Researcher: A glutamate on one helix of the target meets several side chains of our starting nanobody. The target is an HPr family phosphocarrier protein from Massilicoli timonensis.

Target: MKKLYHRIKDPLGLHARPAAKLAELARSYACRITIHSEDRSAVATRIVDVIELGIRHGEQICIIVNGEQEETACQALIDFCQKYL

Starting nanobody: QVQLVESGGGLVQAGGSLRLSCAASGSISSIKTTGWYRQAPGKERELVAAIISGRGQIYYADSVKGRFTISRDNAKNTVYLQMNSLKPEDTAVYYCAAKERGSEDPYWGQGTQVTVSS

Computed backbone of the complex, before any changes:
């Protein structure tokens, strides 16, 4: 199990466009990937649930990666967050 | 208890248009997210379009962007999918789904068949 933390820099937060890109990335790994903010969470591959989290600019999220490819997936997610969130 | 009834499916030639409707009834006051999914034979059900709670964001699958439009009539508790420039690959059973915010288990309609002939 790997965890990463990221503070959202996108002015619109974790909205539909980055949520769709995140889901695409998450589907390419043999891992369960979950997005957490305080007591709210969603599976990263479920675009609707991720958008429903309502994560805004300036909020910190925790992404938890658990599975066979968790190290590779975690690094890709770190790079994704830096580039797109 | 929520009931969803889809309508508007049918047979249409490529390039044509259809408008699907999803009427919701029952205990709908907490329903915040409504969307359309489709399933072609031998394929998994896929999300096509949704109106998502929170900031009212709209999602479209890349395969339908620019051709399909989702809209909502709150007075009628009905969500529409306007499908333009239809292609044979749009052939599927289309399902309406609705859920409370944060729920993992949406309510589903029975589905409506859309068939696009070449």
């Amino acid at each position: 199990m790997k965890k990463l933390y990221h503070r959202i820099k996108d002015p619109l937060g974790l909205h539909a466009r980055p949520a769709a890109k995140l889901a695409e990335l998450a589907r390419s790994y043999a891992c369960r990937i979950t997005i957490h903010s305080e007591d709210r969470s969603a599976v990263a591959t479920r675009i609707v649930d991720v958008i429903e989290l309502g994560i805004r600019h300036g909020e910190q999220i925790c992404i938890i990666v658990n599975g066979e490819q968790e190290e590779t997936a975690c690094q890709a997610l770190i790079d994704f967050c830096q580039k797109y969130l | 208890q929520v009931q969803l009834v889809e309508s508007g499916g049918g047979l249409v030639q490529a390039g044509g248009s259809l408008r699907l409707s999803c009427a919701a009834s029952g205990s709908i006051s907490s329903i915040k997210t409504t969307g359309w999914y489709r399933q072609a034979p031998g394929k998994e059900r896929e999300l096509v379009a949704a109106i998502i709670s929170g900031r009212g964001q709209i999602y479209y699958a890349d395969s339908v962007k620019g051709r399909f439009t989702i809209s909502r009539d709150n007075a009628k508790n009905t969500v529409y999918l306007q499908m333009n420039s239809l292609k044979p690959e749009d052939t599927a059973v289309y399902y309406c789904a609705a859920k409370e915010r944060g729920s993992e288990d949406p309510y589903w309609g029975q589905g409506t068949q859309v068939t696009v002939s070449s």

Modeller: That is E52, numbering each chain sequentially rather than by an antibody scheme. All structures and outcomes here are computed predictions, untested by experiment.

Researcher: Binder E100, in CDR3, only grazes target E52. What is the predicted binding consequence of E100→R?

Modeller: None. Arginine also just brushes E52, so its charge probably matters little. Binder S53 gains a hydrogen bond to E52, but we keep the starting design.

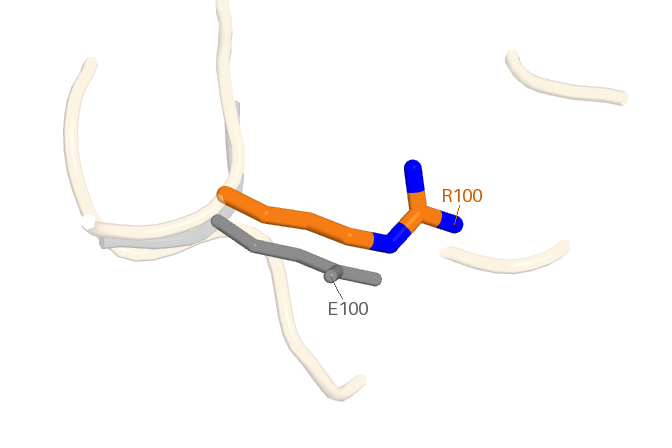
E100→R, with no target residue close enough to draw; close-ups show old side chains gray, new ones orange and target residues blue. Only one of the repeated predictions is pictured each time, with dashes for its possible hydrogen bonds; only those that persist from model to model count as bonds in the text.

Researcher: G102, also in CDR3, hydrogen-bonds to target E52 through its backbone. How does G102→F affect the modelled bound state?

Modeller: It is stabilised. The bond stays, and the ring packs against target R40 and E52, probably covering surface that glycine leaves bare. Binder R101 also loses its like-charge approach to R40. This becomes the best design so far.

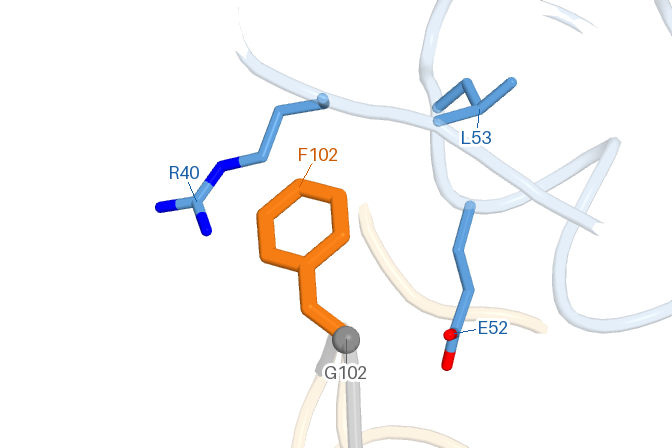
G102→F beside target R40, E52 and L53.

Researcher: T33 in CDR1 hydrogen-bonds to target E52, F102 lies against R40 and E52, and E104 has a backbone hydrogen bond with target R46. Is predicted binding impaired by T33→I + F102→I + E104→Q?

Modeller: Yes, severely, with no reliable pose. Losing the threonine hydroxyl or the ring could matter, but this variant cannot separate the changes.

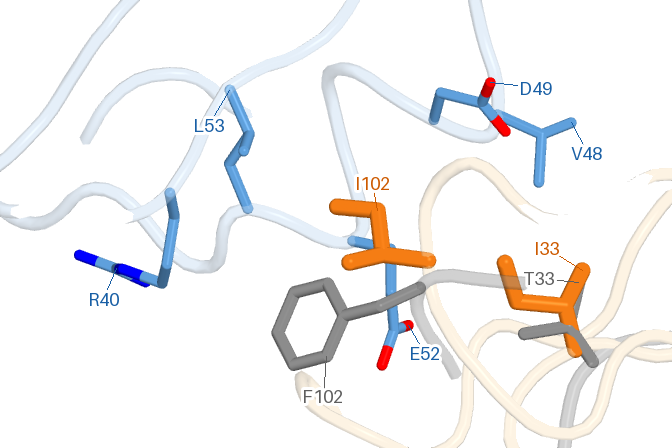
F102→I and T33→I near target R40, V48, D49, E52 and L53.

Researcher: I28 and K32 in CDR1 and G56 in CDR2 make no lasting target contact. What is the net effect of I28→T + K32→Y + G56→P?

Modeller: A net gain in predicted binding, and all three carry forward. Y32 rests on target E52, while T28 and P56 make no steady contact. T33 now reaches target V48, and F102 reaches L53. Binder L47 and I52 leave V48, and I52 also leaves E52. The tyrosine may add packing and the proline may stiffen its loop, but neither is isolated.

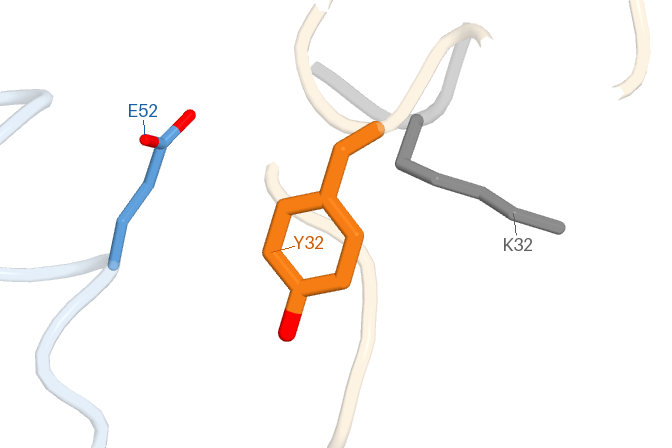
K32→Y beside target E52.

Researcher: T33 touches target V48 and E52, Y59 in CDR2 lies on A20 and I47, and F102 covers R40, E52 and L53. What is predicted for binding with T33→L + Y59→S + F102→Y?

Modeller: Decline. It is steep, and no dependable pose emerges. A lost hydrogen bond, lost packing or an added hydroxyl could each contribute.

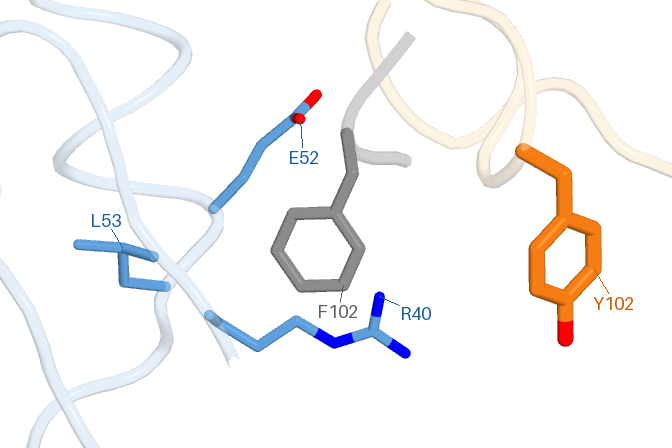
F102→Y near target R40, E52 and L53, overlaid on the earlier pose.

Researcher: R55 in CDR2 hydrogen-bonds to the backbone of target L12 and sits near the like-charged target R56. What does R55→V do to the computed bound state?

Modeller: It is essentially unaltered. Valine packs against target I51 and E52, and binder I52 regains E52, but R101 nears R40 again. Gains and losses may cancel, and R55 stays.

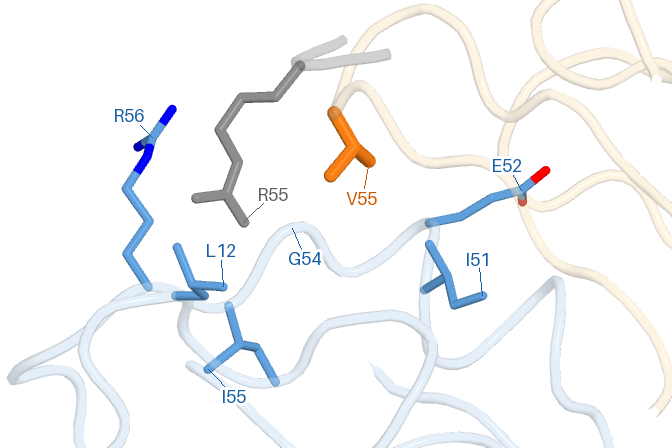
R55→V among target L12, I51, E52, G54, I55 and R56.

Researcher: S29 in CDR1 has no persistent contact with the target. Does S29→V impair binding?

Modeller: No, predicted binding is preserved. Valine finds no partner either, which probably explains it. We keep serine.

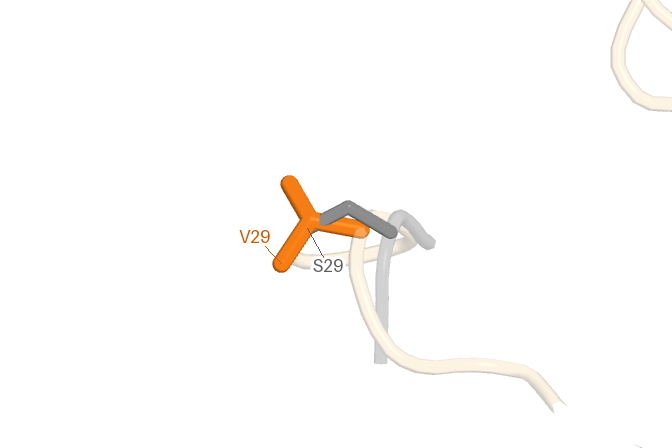
S29→V, with no target residue near enough to draw.

Researcher: Y59 rests on target A20 and I47. What is the net effect of Y59→I on the best design so far?

Modeller: A net loss in predicted binding. Isoleucine touches target I47, V48 and I51, and binder I52 regains V48, but A20 is lost. A flat ring may suit this hydrophobic patch better than a short, branched chain.

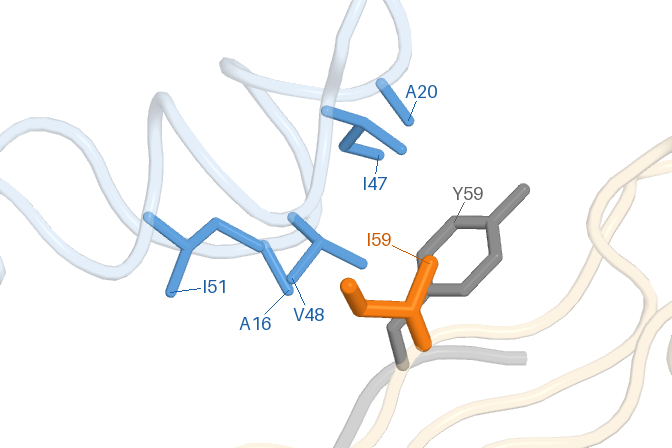
Y59→I with target A16, A20, I47, V48 and I51.

Researcher: K99 in CDR3 forms salt bridges with target D49 and E52. A verdict on the expected binding consequence of K99→I?

Modeller: Decline. It is large, leaving no trustworthy pose. Isoleucine cannot pair with the carboxylates, so they probably lose a partner they need.

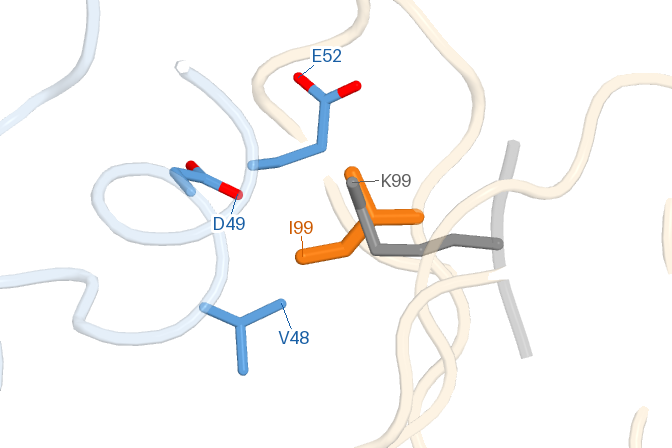
K99→I near target V48, D49 and E52.

Researcher: And how does K99→R, at those same salt bridges, affect the modelled bound state?

Modeller: It is strongly destabilised, again without a credible pose. Positive charge alone is not enough. Lysine's compact amine may fit where arginine's broad guanidinium cannot.

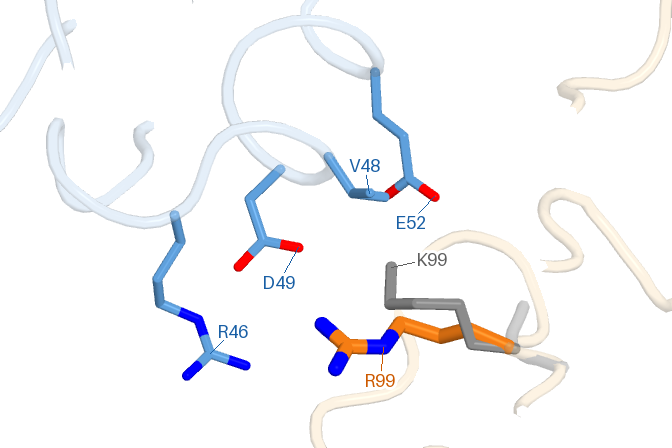
K99→R near target R46, V48, D49 and E52, overlaid on the earlier pose.

Researcher: R101 in CDR3 lies along target E52 and hydrogen-bonds to its backbone. Is predicted binding impaired by R101→H?

Modeller: Yes, badly, and the pose becomes uncertain. Histidine is shorter and mostly neutral, so it probably cannot reproduce that reach and bond.

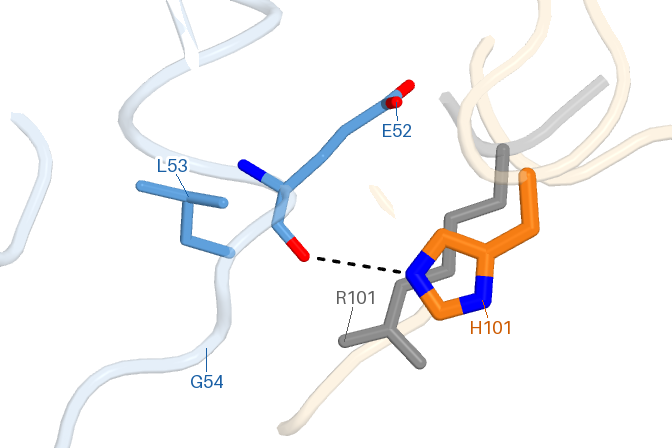
R101→H beside target E52, L53 and G54.

Researcher: Y59 covers target A20 and I47, K99 pairs with D49 and E52, and R101 holds the E52 backbone. What is the net effect of Y59→R + K99→R + R101→K?

Modeller: A heavy loss in predicted binding, with no settled pose. K99→R does this alone, so we learn little about the other two.

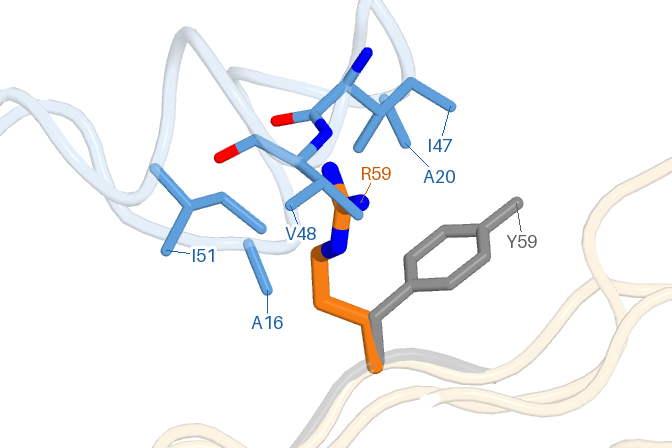
Y59→R near target A16, A20, I47, V48 and I51, overlaid on the earlier pose.

Researcher: F102 spans target R40, E52 and L53. What follows for predicted binding from F102→I alone?

Modeller: Decline. The drop is sharp, with no reliable pose. Branching close to the backbone may crowd the site or distort the loop. This change could suffice to explain the earlier triple containing it.

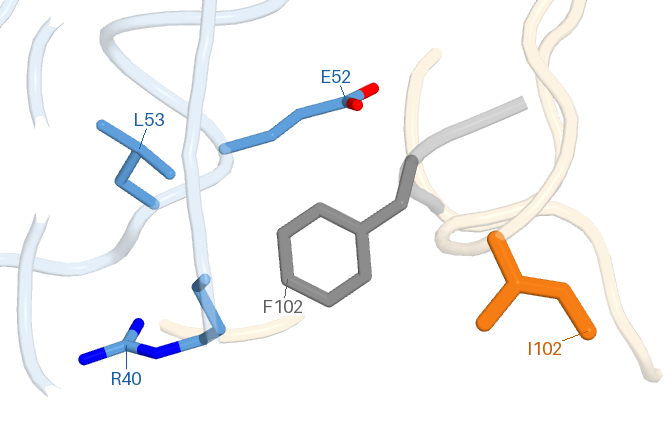
F102→I beside target R40, E52 and L53.

Researcher: What does F102→G, removing the ring from those three residues, do to the computed bound state?

Modeller: It is destabilised, though less than with isoleucine. The backbone bond to E52 survives, but the packing goes. Binder R101 approaches target R40 again, while binder R55 leaves target R56. The ring seems to help, and an ill-fitting side chain seems worse than none.

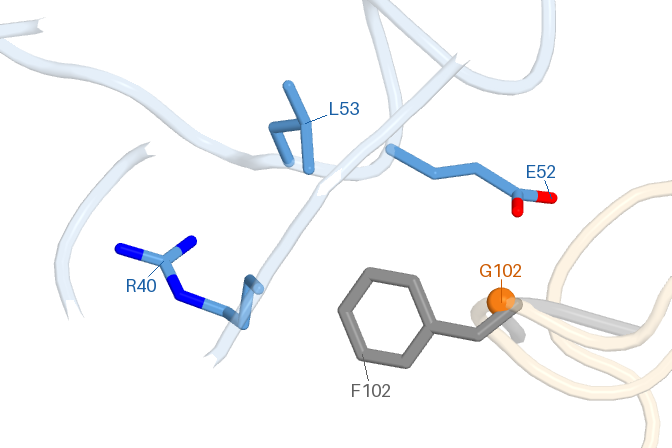
F102→G beside target R40, E52 and L53.

Researcher: T33 contacts target V48 and E52, I58 in CDR2 skims A16, and R101 bonds to the E52 backbone. Does T33→S + I58→V + R101→K impair binding?

Modeller: Yes, greatly in the prediction, and no convincing pose remains. Each change is conservative, but together they may trim too much packing or hydrogen bonding. None can be singled out.

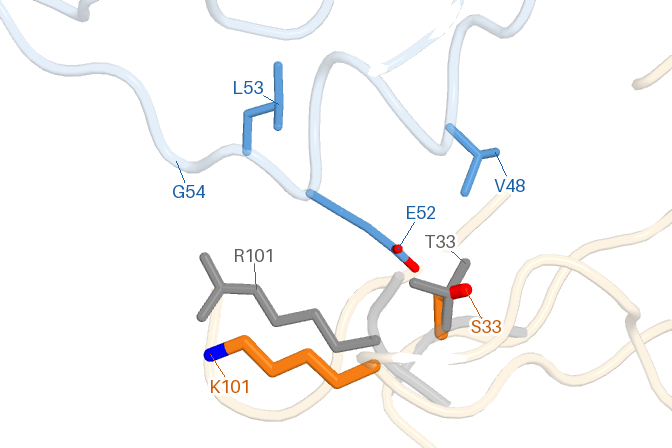
R101→K and T33→S near target V48, E52, L53 and G54, overlaid on the earlier pose.

Researcher: Back to Y59, on target A20 and I47. What is the net effect of Y59→F?

Modeller: No net effect on predicted binding. Phenylalanine lies on target A16 and I47, and binder I52 picks up E52. Given the isoleucine result, the ring appears to matter more than the hydroxyl. Tyrosine stays.

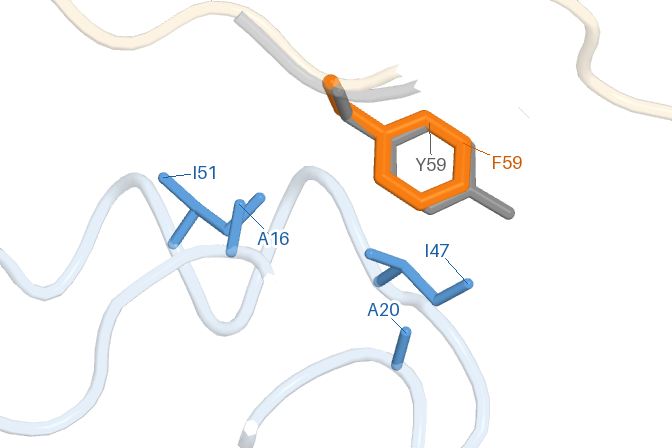
Y59→F with target A16, A20, I47 and I51.

Researcher: S53 in CDR2 has no stable target contact. A verdict on the predicted binding consequence of S53→G?

Modeller: Improvement. Glycine makes no steady contact either, so contacts do not explain it, though it might ease the loop's backbone conformation. This is now the best design so far.

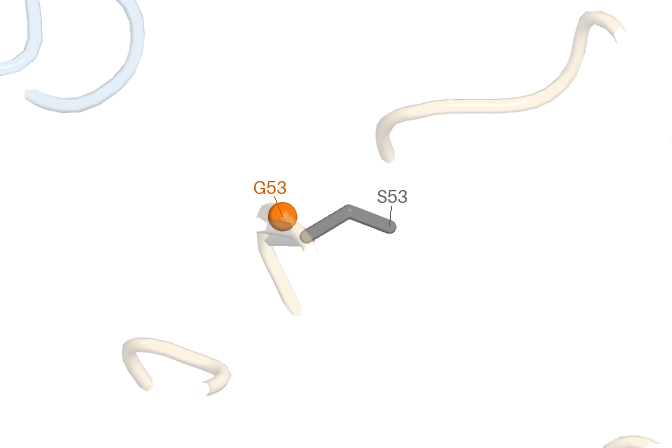
S53→G, with no target residue close enough to draw.

Researcher: E100 still only brushes target E52. How does E100→L affect the modelled bound state?

Modeller: It is effectively unaltered, and E100 stays. Leucine grazes E52 too. Acidic, basic and hydrophobic residues fare alike here, probably because the side chain lies outside the interface proper.

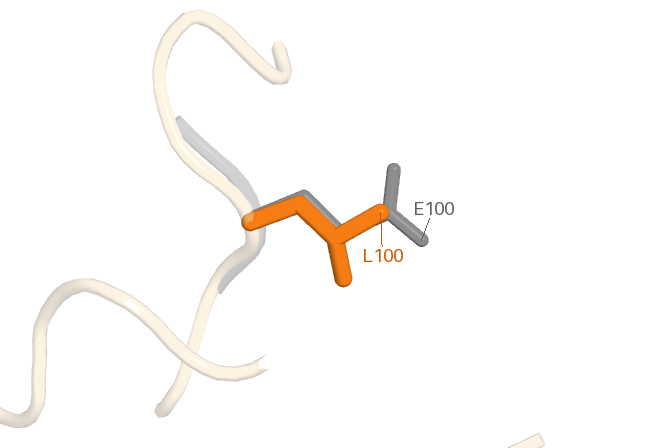
E100→L, with no target residue near enough to draw.

Researcher: Which design is best overall?

Modeller: The one carrying I28→T + K32→Y + S53→G + G56→P + G102→F. Its predicted binding is far better than the start's, with moderate confidence in the interface.

Final nanobody: QVQLVESGGGLVQAGGSLRLSCAASGSTSSIYTTGWYRQAPGKERELVAAIIGGRPQIYYADSVKGRFTISRDNAKNTVYLQMNSLKPEDTAVYYCAAKERFSEDPYWGQGTQVTVSS

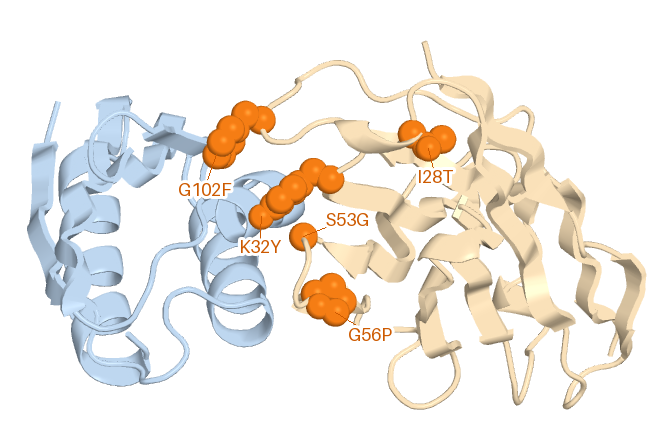
The final complex, with the target pale blue, the binder pale orange and side chains that differ from the start as orange spheres.

Researcher: What does this target want from a binder?

Modeller: The predictions favor surrounding target E52. That means lysine at binder position 99 for the salt bridge, arginine at 101 for the backbone hydrogen bond, and phenylalanine at 102 across R40, E52 and L53. T33 hydrogen-bonds to E52 and Y32 packs against it, though neither is changed alone.

The target's hydrophobic patch favors an aromatic ring at binder position 59, over I47. Binder I52 covers V48 and I51, and Q57 touches H15, I51 and the A16 backbone, but those two are never varied. Glycine is favored over serine at binder position 53, while 29, 55 and 100 tolerate the changes tried.

The predictions argue against isoleucine at 59, 99 or 102, glycine at 102, histidine at 101 and even arginine at 99. Around E52, shape appears to count alongside charge.